Interviewer: The target is a GreA/GreB family elongation factor from Idiomarina, possibly a single domain of it.

Target sequence: MDPIELSLLLERLEFSQKSSSRLLGRVTVGSSVTIKNRATREKVTVTLVPPELADPEEKVISFISPLGSALLGLKLGDVAVTEFGRRTDKWDVISVNQKK

Starting minibinder: MSKEEIKEAIKIVEKQIKIHERQLKAIEEAEKGSEEGYEKAQFFYVHINGKNKKEVKEAIKELKERLKELKEELNN

Predicted structure:
Amino acid sequence: MDPIELSLLLERLEFSQKSSSRLLGRVTVGSSVTIKNRATREKVTVTLVPPELADPEEKVISFISPLGSALLGLKLGDVAVTEFGRRTDKWDVISVNQKK
Amino acid sequence: MSKEEIKEAIKIVEKQIKIHERQLKAIEEAEKGSEEGYEKAQFFYVHINGKNKKEVKEAIKELKERLKELKEELNN
Repeated sequence: MDPIELSLLLERLEFSQKSSSRLLGRVTVGSSVTIKNRATREKVTVTLVPPELADPEEKVISFISPLGSALLGLKLGDVAVTEFGRRTDKWDVISVNQKK
Repeated sequence: MSKEEIKEAIKIVEKQIKIHERQLKAIEEAEKGSEEGYEKAQFFYVHINGKNKKEVKEAIKELKERLKELKEELNN
């Protein structure tokens, strides 16, 4: 991971925890997030985990992946943006379930 | 580390090796022009770990070295 991207990710993670009352309903590590791809209309539920636990079959994604990092701090109705090569995808946040 | 902790670490590392090897295969298939390979490579990159081909190869090497160390520790 690019050090600059890591620093930005850590800032987003820090923000997600500083204002818990204002961040109620926002994505953090451990959240399960339902998202919908605008182009394909694919709907998927993923859980954000540390990198060493990421597993496609368990539907758990690393919070440092493009999608995981784009989701941190978002709330219902927000849009995550991911890029791969020349492809850009926009994902609508449909629901956020906090870890317990 | 206790023997139980070492066994759990081995399981985690073995799973991560398999995931990265599947990712590398998808990348190589995409380089050969496979549409299915491209879609799988995109999925691993965007959803799972954000690693390119070089980073995947490095991860596999490091994970295999770690696995060897864990197995030696378990047998001591």

Designer: Every structure and outcome here is computed, and none is measured.

Interviewer: What happens with A41P/Q42R in the binder's second helix?

Designer: Ala41 only grazes target Phe84, while Gln42 rests against the target's Phe84 and Arg87 and hydrogen-bonds to its Arg87 and Asp89. The pair is predicted to impair binding severely, leaving no reliable pose. Proline disrupts a helix's backbone hydrogen bonds, so it is the likelier culprit.

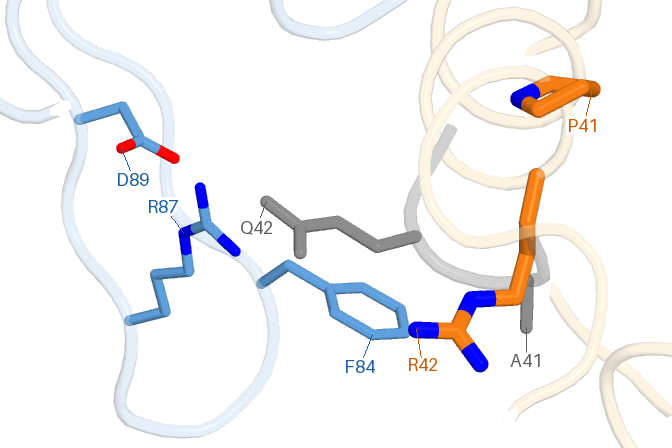
A41P/Q42R overlaid on the parent's pose near target Phe84, Arg87 and Asp89, with old side chains gray, new ones orange and target residues blue. Each close-up shows one of several predicted models, with close polar atoms joined by dashes; some don't hold up in repeat predictions, and the text doesn't count them.

Interviewer: And I19V, in the first helix?

Designer: Ile19 lies against target Asp55 and Pro56. Valine is predicted to impair binding, and the binder's placement becomes uncertain. Being one carbon shorter, it may not reach that loop as well.

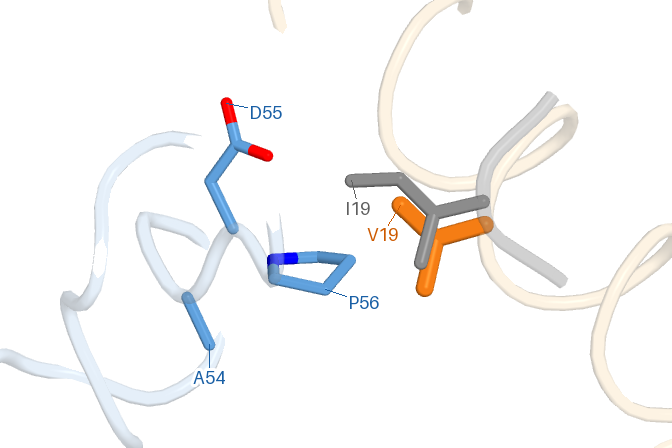
I19V beside target Ala54, Asp55 and Pro56.

Interviewer: What about I19M/V46W?

Designer: Ile19 meets that same loop. Binder Val46, in the second helix, touches target Thr82 and Phe84, and its backbone hydrogen-bonds to target Ser65 and Leu67. This mutant is predicted to impair binding greatly, with no dependable pose. Tryptophan may be too bulky where the backbones approach so closely, though methionine could also contribute.

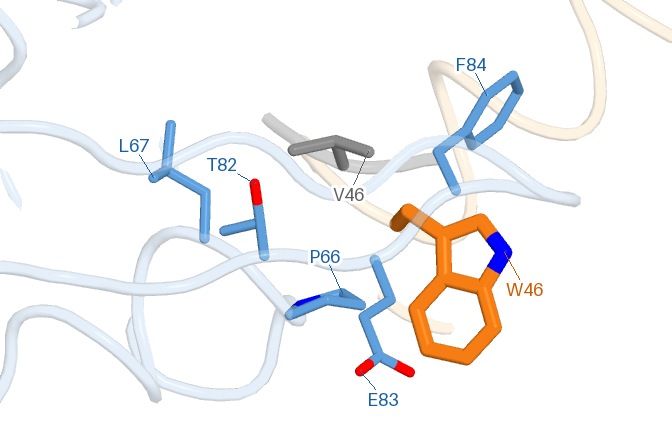
V46W among target Pro66, Leu67, Thr82, Glu83 and Phe84.

Interviewer: How does I19L fare?

Designer: It rearranges the side chain covering target Asp55 and Pro56 without changing its size. Leucine is predicted to impair binding, again without a settled pose. Taken with valine, that suggests the loop needs both isoleucine's length and its branching.

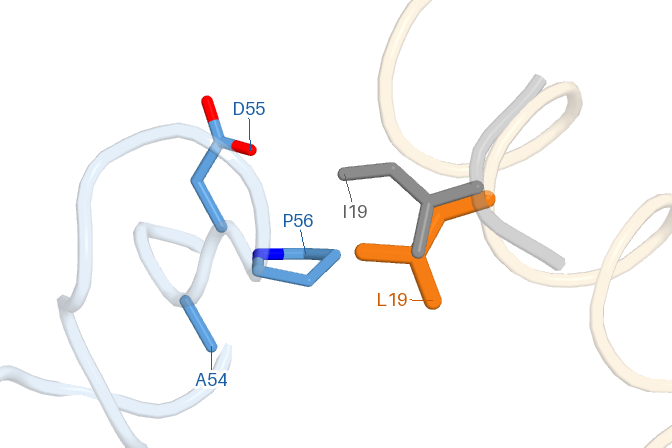
I19L next to target Ala54, Asp55 and Pro56.

Interviewer: What does Q42R/H47A do?

Designer: Gln42 has its hydrogen bonds to target Arg87 and Asp89. His47, also in the second helix, leans on target Leu67 and Trp91, with a backbone hydrogen bond to target Ser65. The pair is predicted to improve binding and becomes the parent.

Binder Arg42 forms a salt bridge with Asp89, despite the like charge of Arg87 nearby. Ala47 touches target Ile61, keeps the Ser65 bond and takes over a backbone bond to target Ser62 from binder Ile48. The salt bridge or the removal of a polar ring from a greasy patch could explain the gain.

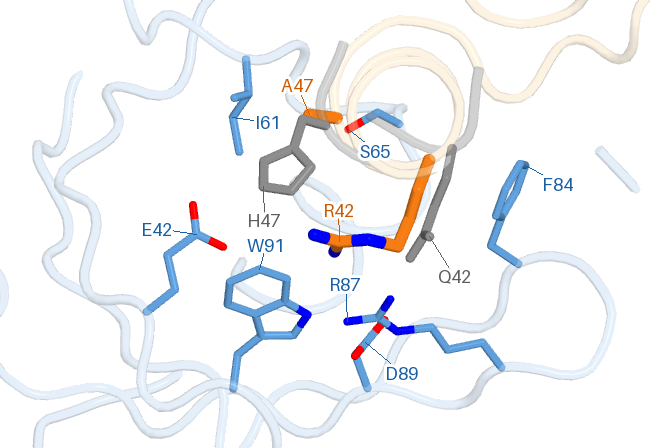
Q42R/H47A with target Glu42, Ile61, Ser65, Phe84, Arg87, Asp89 and Trp91.

Interviewer: What comes of R22E/Y45F?

Designer: Arg22, in the first helix, forms a salt bridge with target Glu57, and Tyr45, in the second, sits against target Pro66 and Phe84. Predicted binding is essentially unchanged, so the parent stays. Glu22 has no lasting contact, while Phe45 keeps the tyrosine's partners. Both the bridge and the hydroxyl seem dispensable, unless their effects cancel.

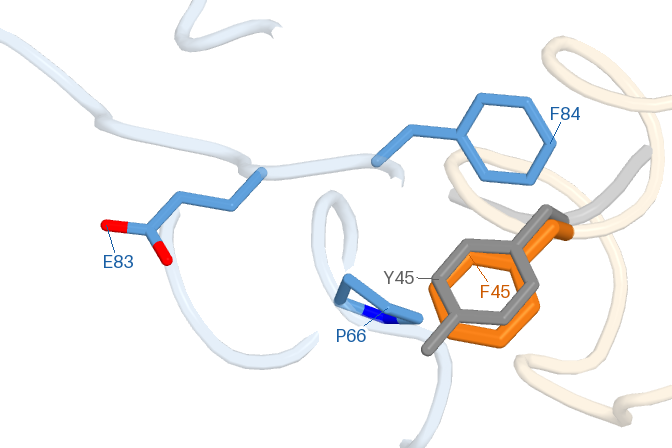
Y45F near target Pro66, Glu83 and Phe84.

Interviewer: And A47W/G50M?

Designer: Ala47 touches target Ile61 and bonds through its backbone to target Ser62 and Ser65. Gly50, in a binder loop, just brushes target Pro66. Together the replacements are predicted to impair binding sharply, and no trustworthy pose emerges. Tryptophan may overfill the space, or the loop may need glycine's flexibility.

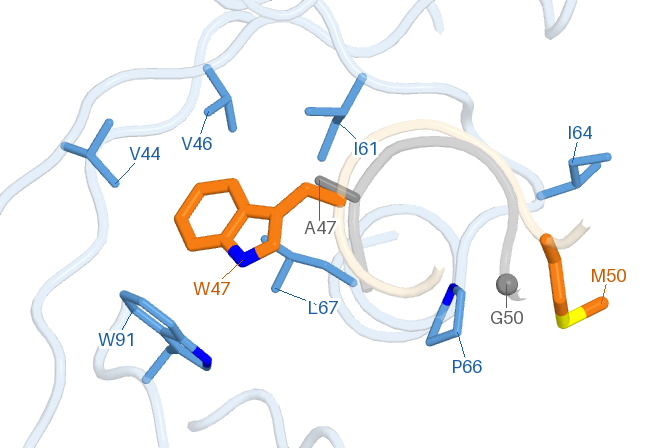
A47W/G50M with target Val44, Val46, Ile61, Ile64, Pro66, Leu67 and Trp91.

Interviewer: What about A47F?

Designer: The alanine's methyl group reaches only target Ile61. Phenylalanine is predicted to improve binding, and this mutant is the new parent. Its ring nestles among the target's Val44, Val46, Ile61, Leu67 and Trp91, and the backbone bond to Ser65 survives. It probably fills a hydrophobic pocket that alanine leaves mostly empty.

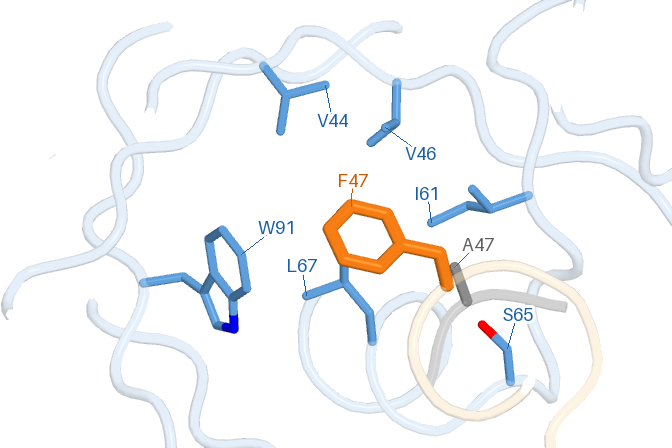
A47F among target Val44, Val46, Ile61, Ser65, Leu67 and Trp91.

Interviewer: How does I19K/F47K turn out?

Designer: Ile19 covers target Asp55 and Pro56, and Phe47 occupies that pocket. The lysines are predicted to impair binding heavily, with no credible pose. Burying a charge among nonpolar side chains is probably costly, but position 19 is sensitive even to mild replacements, so either could be responsible.

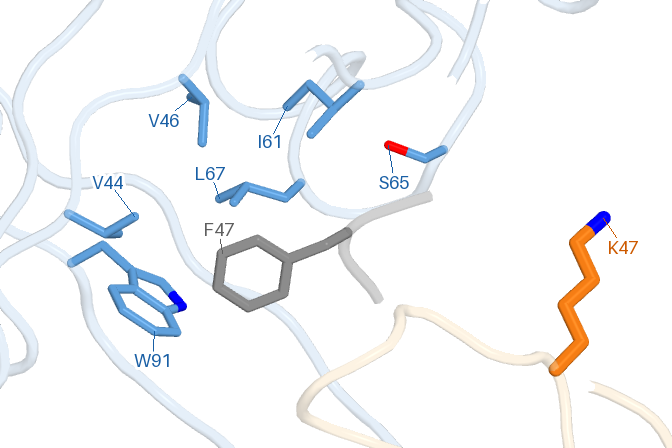
F47K overlaid on the parent's pose, with target Val44, Val46, Ile61, Ser65, Leu67 and Trp91.

Interviewer: What happens with Q16V/Y38M?

Designer: Gln16, in the first helix, hydrogen-bonds to the backbone of target Glu52 and Ala54. Tyr38, in the second, rests on target Phe84. The mutant is predicted to impair binding by a wide margin.

Met38 still meets Phe84, but Val16 makes no stable contact. Binder Ile19 also loses Asp55, and binder Val46 loses its bond to Ser65. Valine cannot replace glutamine's hydrogen bonds, which may loosen the first helix, though losing the aromatic ring could matter too.

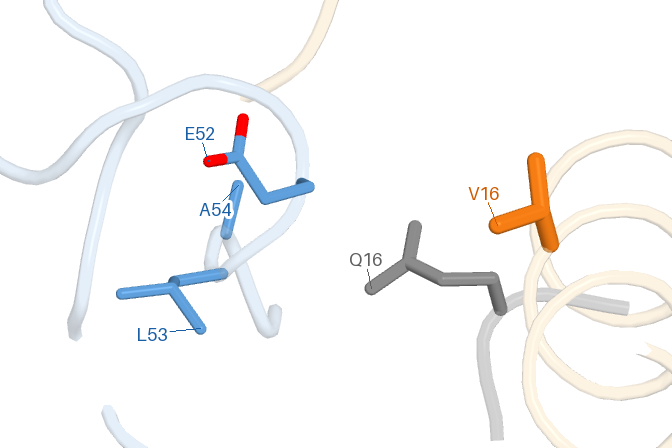
Q16V beside target Glu52, Leu53 and Ala54.

Interviewer: And Y45H/F47R?

Designer: Tyr45 lies against target Pro66 and Phe84, and Phe47 fills the pocket by target Leu67 and Trp91. This pair is predicted to impair binding drastically, and the pose is unresolved. Arginine probably suits the pocket poorly, and histidine offers a smaller, more polar ring, but their shares cannot be separated.

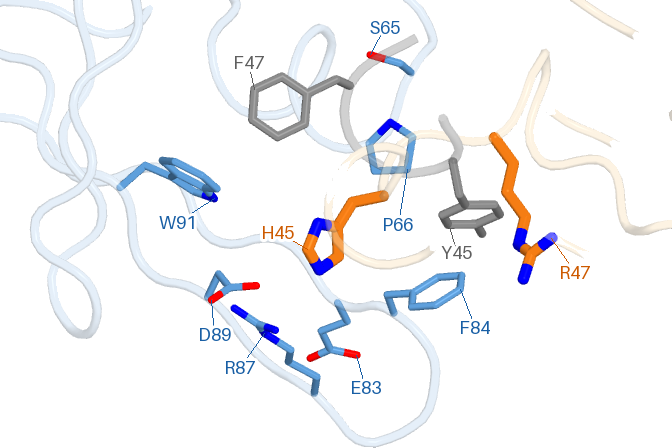
Y45H/F47R overlaid on the parent's pose, with target Ser65, Pro66, Glu83, Phe84, Arg87, Asp89 and Trp91.

Interviewer: What does R42Q/I48K do?

Designer: Arg42 pairs with target Asp89. Ile48, at the end of the second helix, touches target Pro56 and shares a backbone bond with target Ser62 in this parent. The replacements are predicted to impair binding markedly.

Gln42 recovers its original hydrogen bonds. Lys48 still touches Pro56, but bonds to the backbone of target Ala54 and no longer to Ser62. Elsewhere, binder Glu39 loses its salt bridge to target Arg87, and binder Ile19 loses Pro56. The long lysine may shift the binder, and giving up the Asp89 bridge may add to the cost.

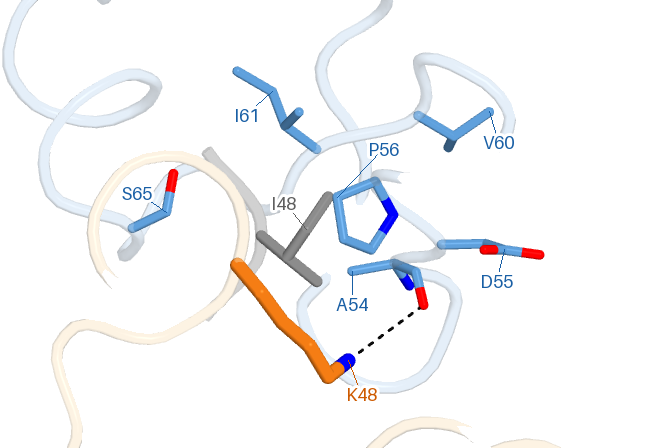
I48K with target Ala54, Asp55, Pro56, Val60, Ile61 and Ser65.

Interviewer: How about F47Y?

Designer: It adds a hydroxyl to the ring surrounded by the target's Val44, Val46, Ile61, Leu67 and Trp91. That is predicted to impair binding. Tyr47 keeps Leu67 and Trp91 but loses both valines and Ile61. The polar tip probably stops the ring from settling fully into the pocket.

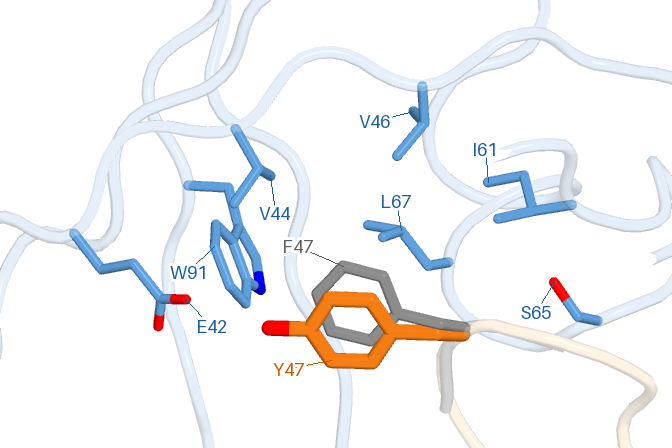
F47Y near target Glu42, Val44, Val46, Ile61, Ser65, Leu67 and Trp91.

Interviewer: What comes of Q16M/R22S?

Designer: Gln16 holds the backbone of target Glu52 and Ala54, and Arg22 pairs with target Glu57. The mutant is predicted to impair binding. Met16 touches Glu52 without hydrogen bonding, and Ser22 has no persistent partner. As with Q16V/Y38M, binder Ile19 loses Asp55 and binder Val46 loses Ser65. Since the Glu57 bridge looked dispensable earlier, the missing glutamine is the more probable cause.

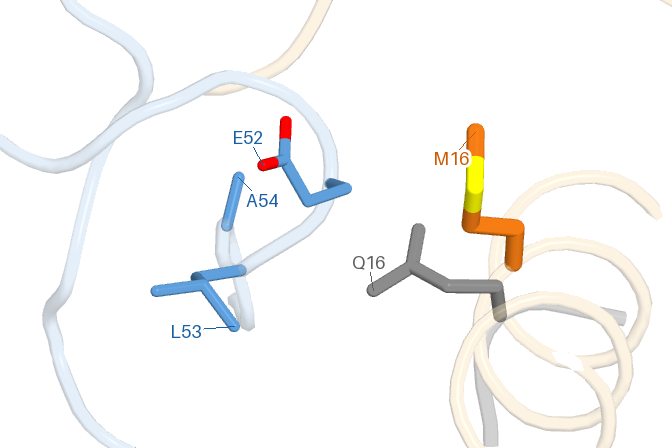
Q16M beside target Glu52, Leu53 and Ala54.

Interviewer: And R22K/I48G?

Designer: Arg22 makes the Glu57 bridge, while Ile48 touches target Pro56 and bonds to the backbone of target Ser62. This pair is predicted to improve binding and takes over as the parent.

Lys22 keeps the bridge, and Gly48 only skims the target. Binder Ile12, Lys15 and Phe43 gain packing against target Glu52, Asp55 and Glu57 respectively, though binder Val46 and Phe47 lose their bonds to Ser65. Removing a side chain may let the helices settle closer, but neither replacement is tested alone.

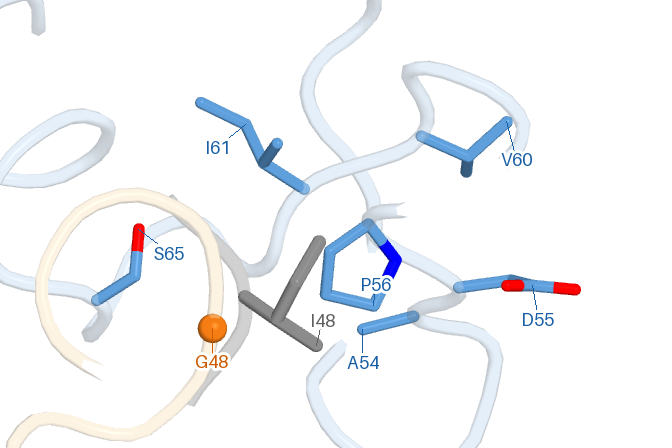
I48G with target Ala54, Asp55, Pro56, Val60, Ile61 and Ser65.

Interviewer: What about K15L/Y45D?

Designer: Lys15, in the first helix, lies along target Asp55 and forms a salt bridge with it. Tyr45 covers target Pro66 and Phe84. The replacements are predicted to impair binding, so the parent stays. Leu15 hardly reaches Asp55, and Asp45 keeps only Phe84. Losing the charge pair or the ring over Pro66 could account for it.

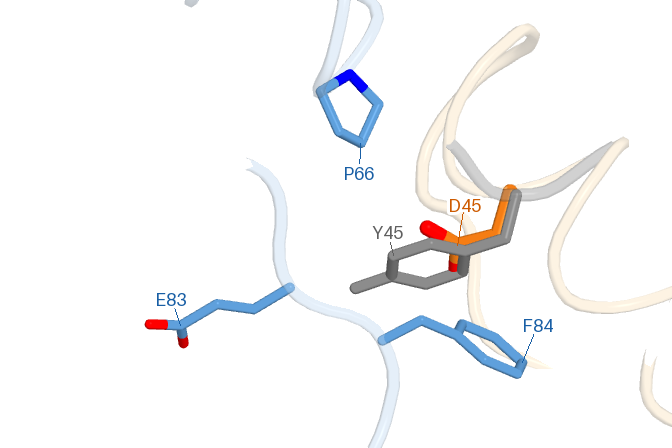
Y45D near target Pro66, Glu83 and Phe84.

Interviewer: Which design is best overall?

Designer: The one carrying R22K/Q42R/H47F/I48G relative to the start. It is predicted to improve binding greatly, and its interface is modelled with confidence.

Final sequence: MSKEEIKEAIKIVEKQIKIHEKQLKAIEEAEKGSEEGYEKARFFYVFGNGKNKKEVKEAIKELKERLKELKEELNN

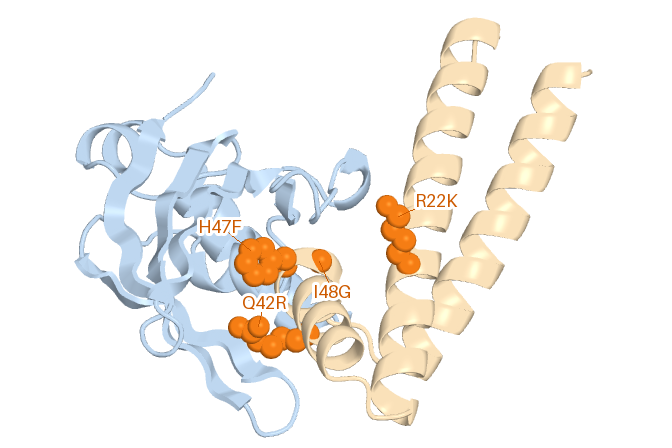
The final complex, with the target pale blue, the binder pale orange and side chains that differ from the start as orange spheres.

Interviewer: What does this target want from a binder?

Designer: The predictions most clearly favor phenylalanine at binder position 47, in the pocket formed by the target's Val44, Val46, Ile61, Leu67 and Trp91. They also favor isoleucine at 19, against the loop around target Asp55. Even close relatives fare worse at both positions.

Paired replacements give softer evidence. They favor binder Gln16 for hydrogen bonds to the target's backbone, and binder Lys15 and Arg42 opposite target Asp55 and Asp89. They also favor aromatic rings at binder positions 38 and 45 around target Phe84, a compact valine at 46 and glycine at 48. Position 22 appears tolerant.

They argue against proline within the second helix, charge or a hydroxyl in the pocket, lysine at 48 and tryptophan at 46 or 47.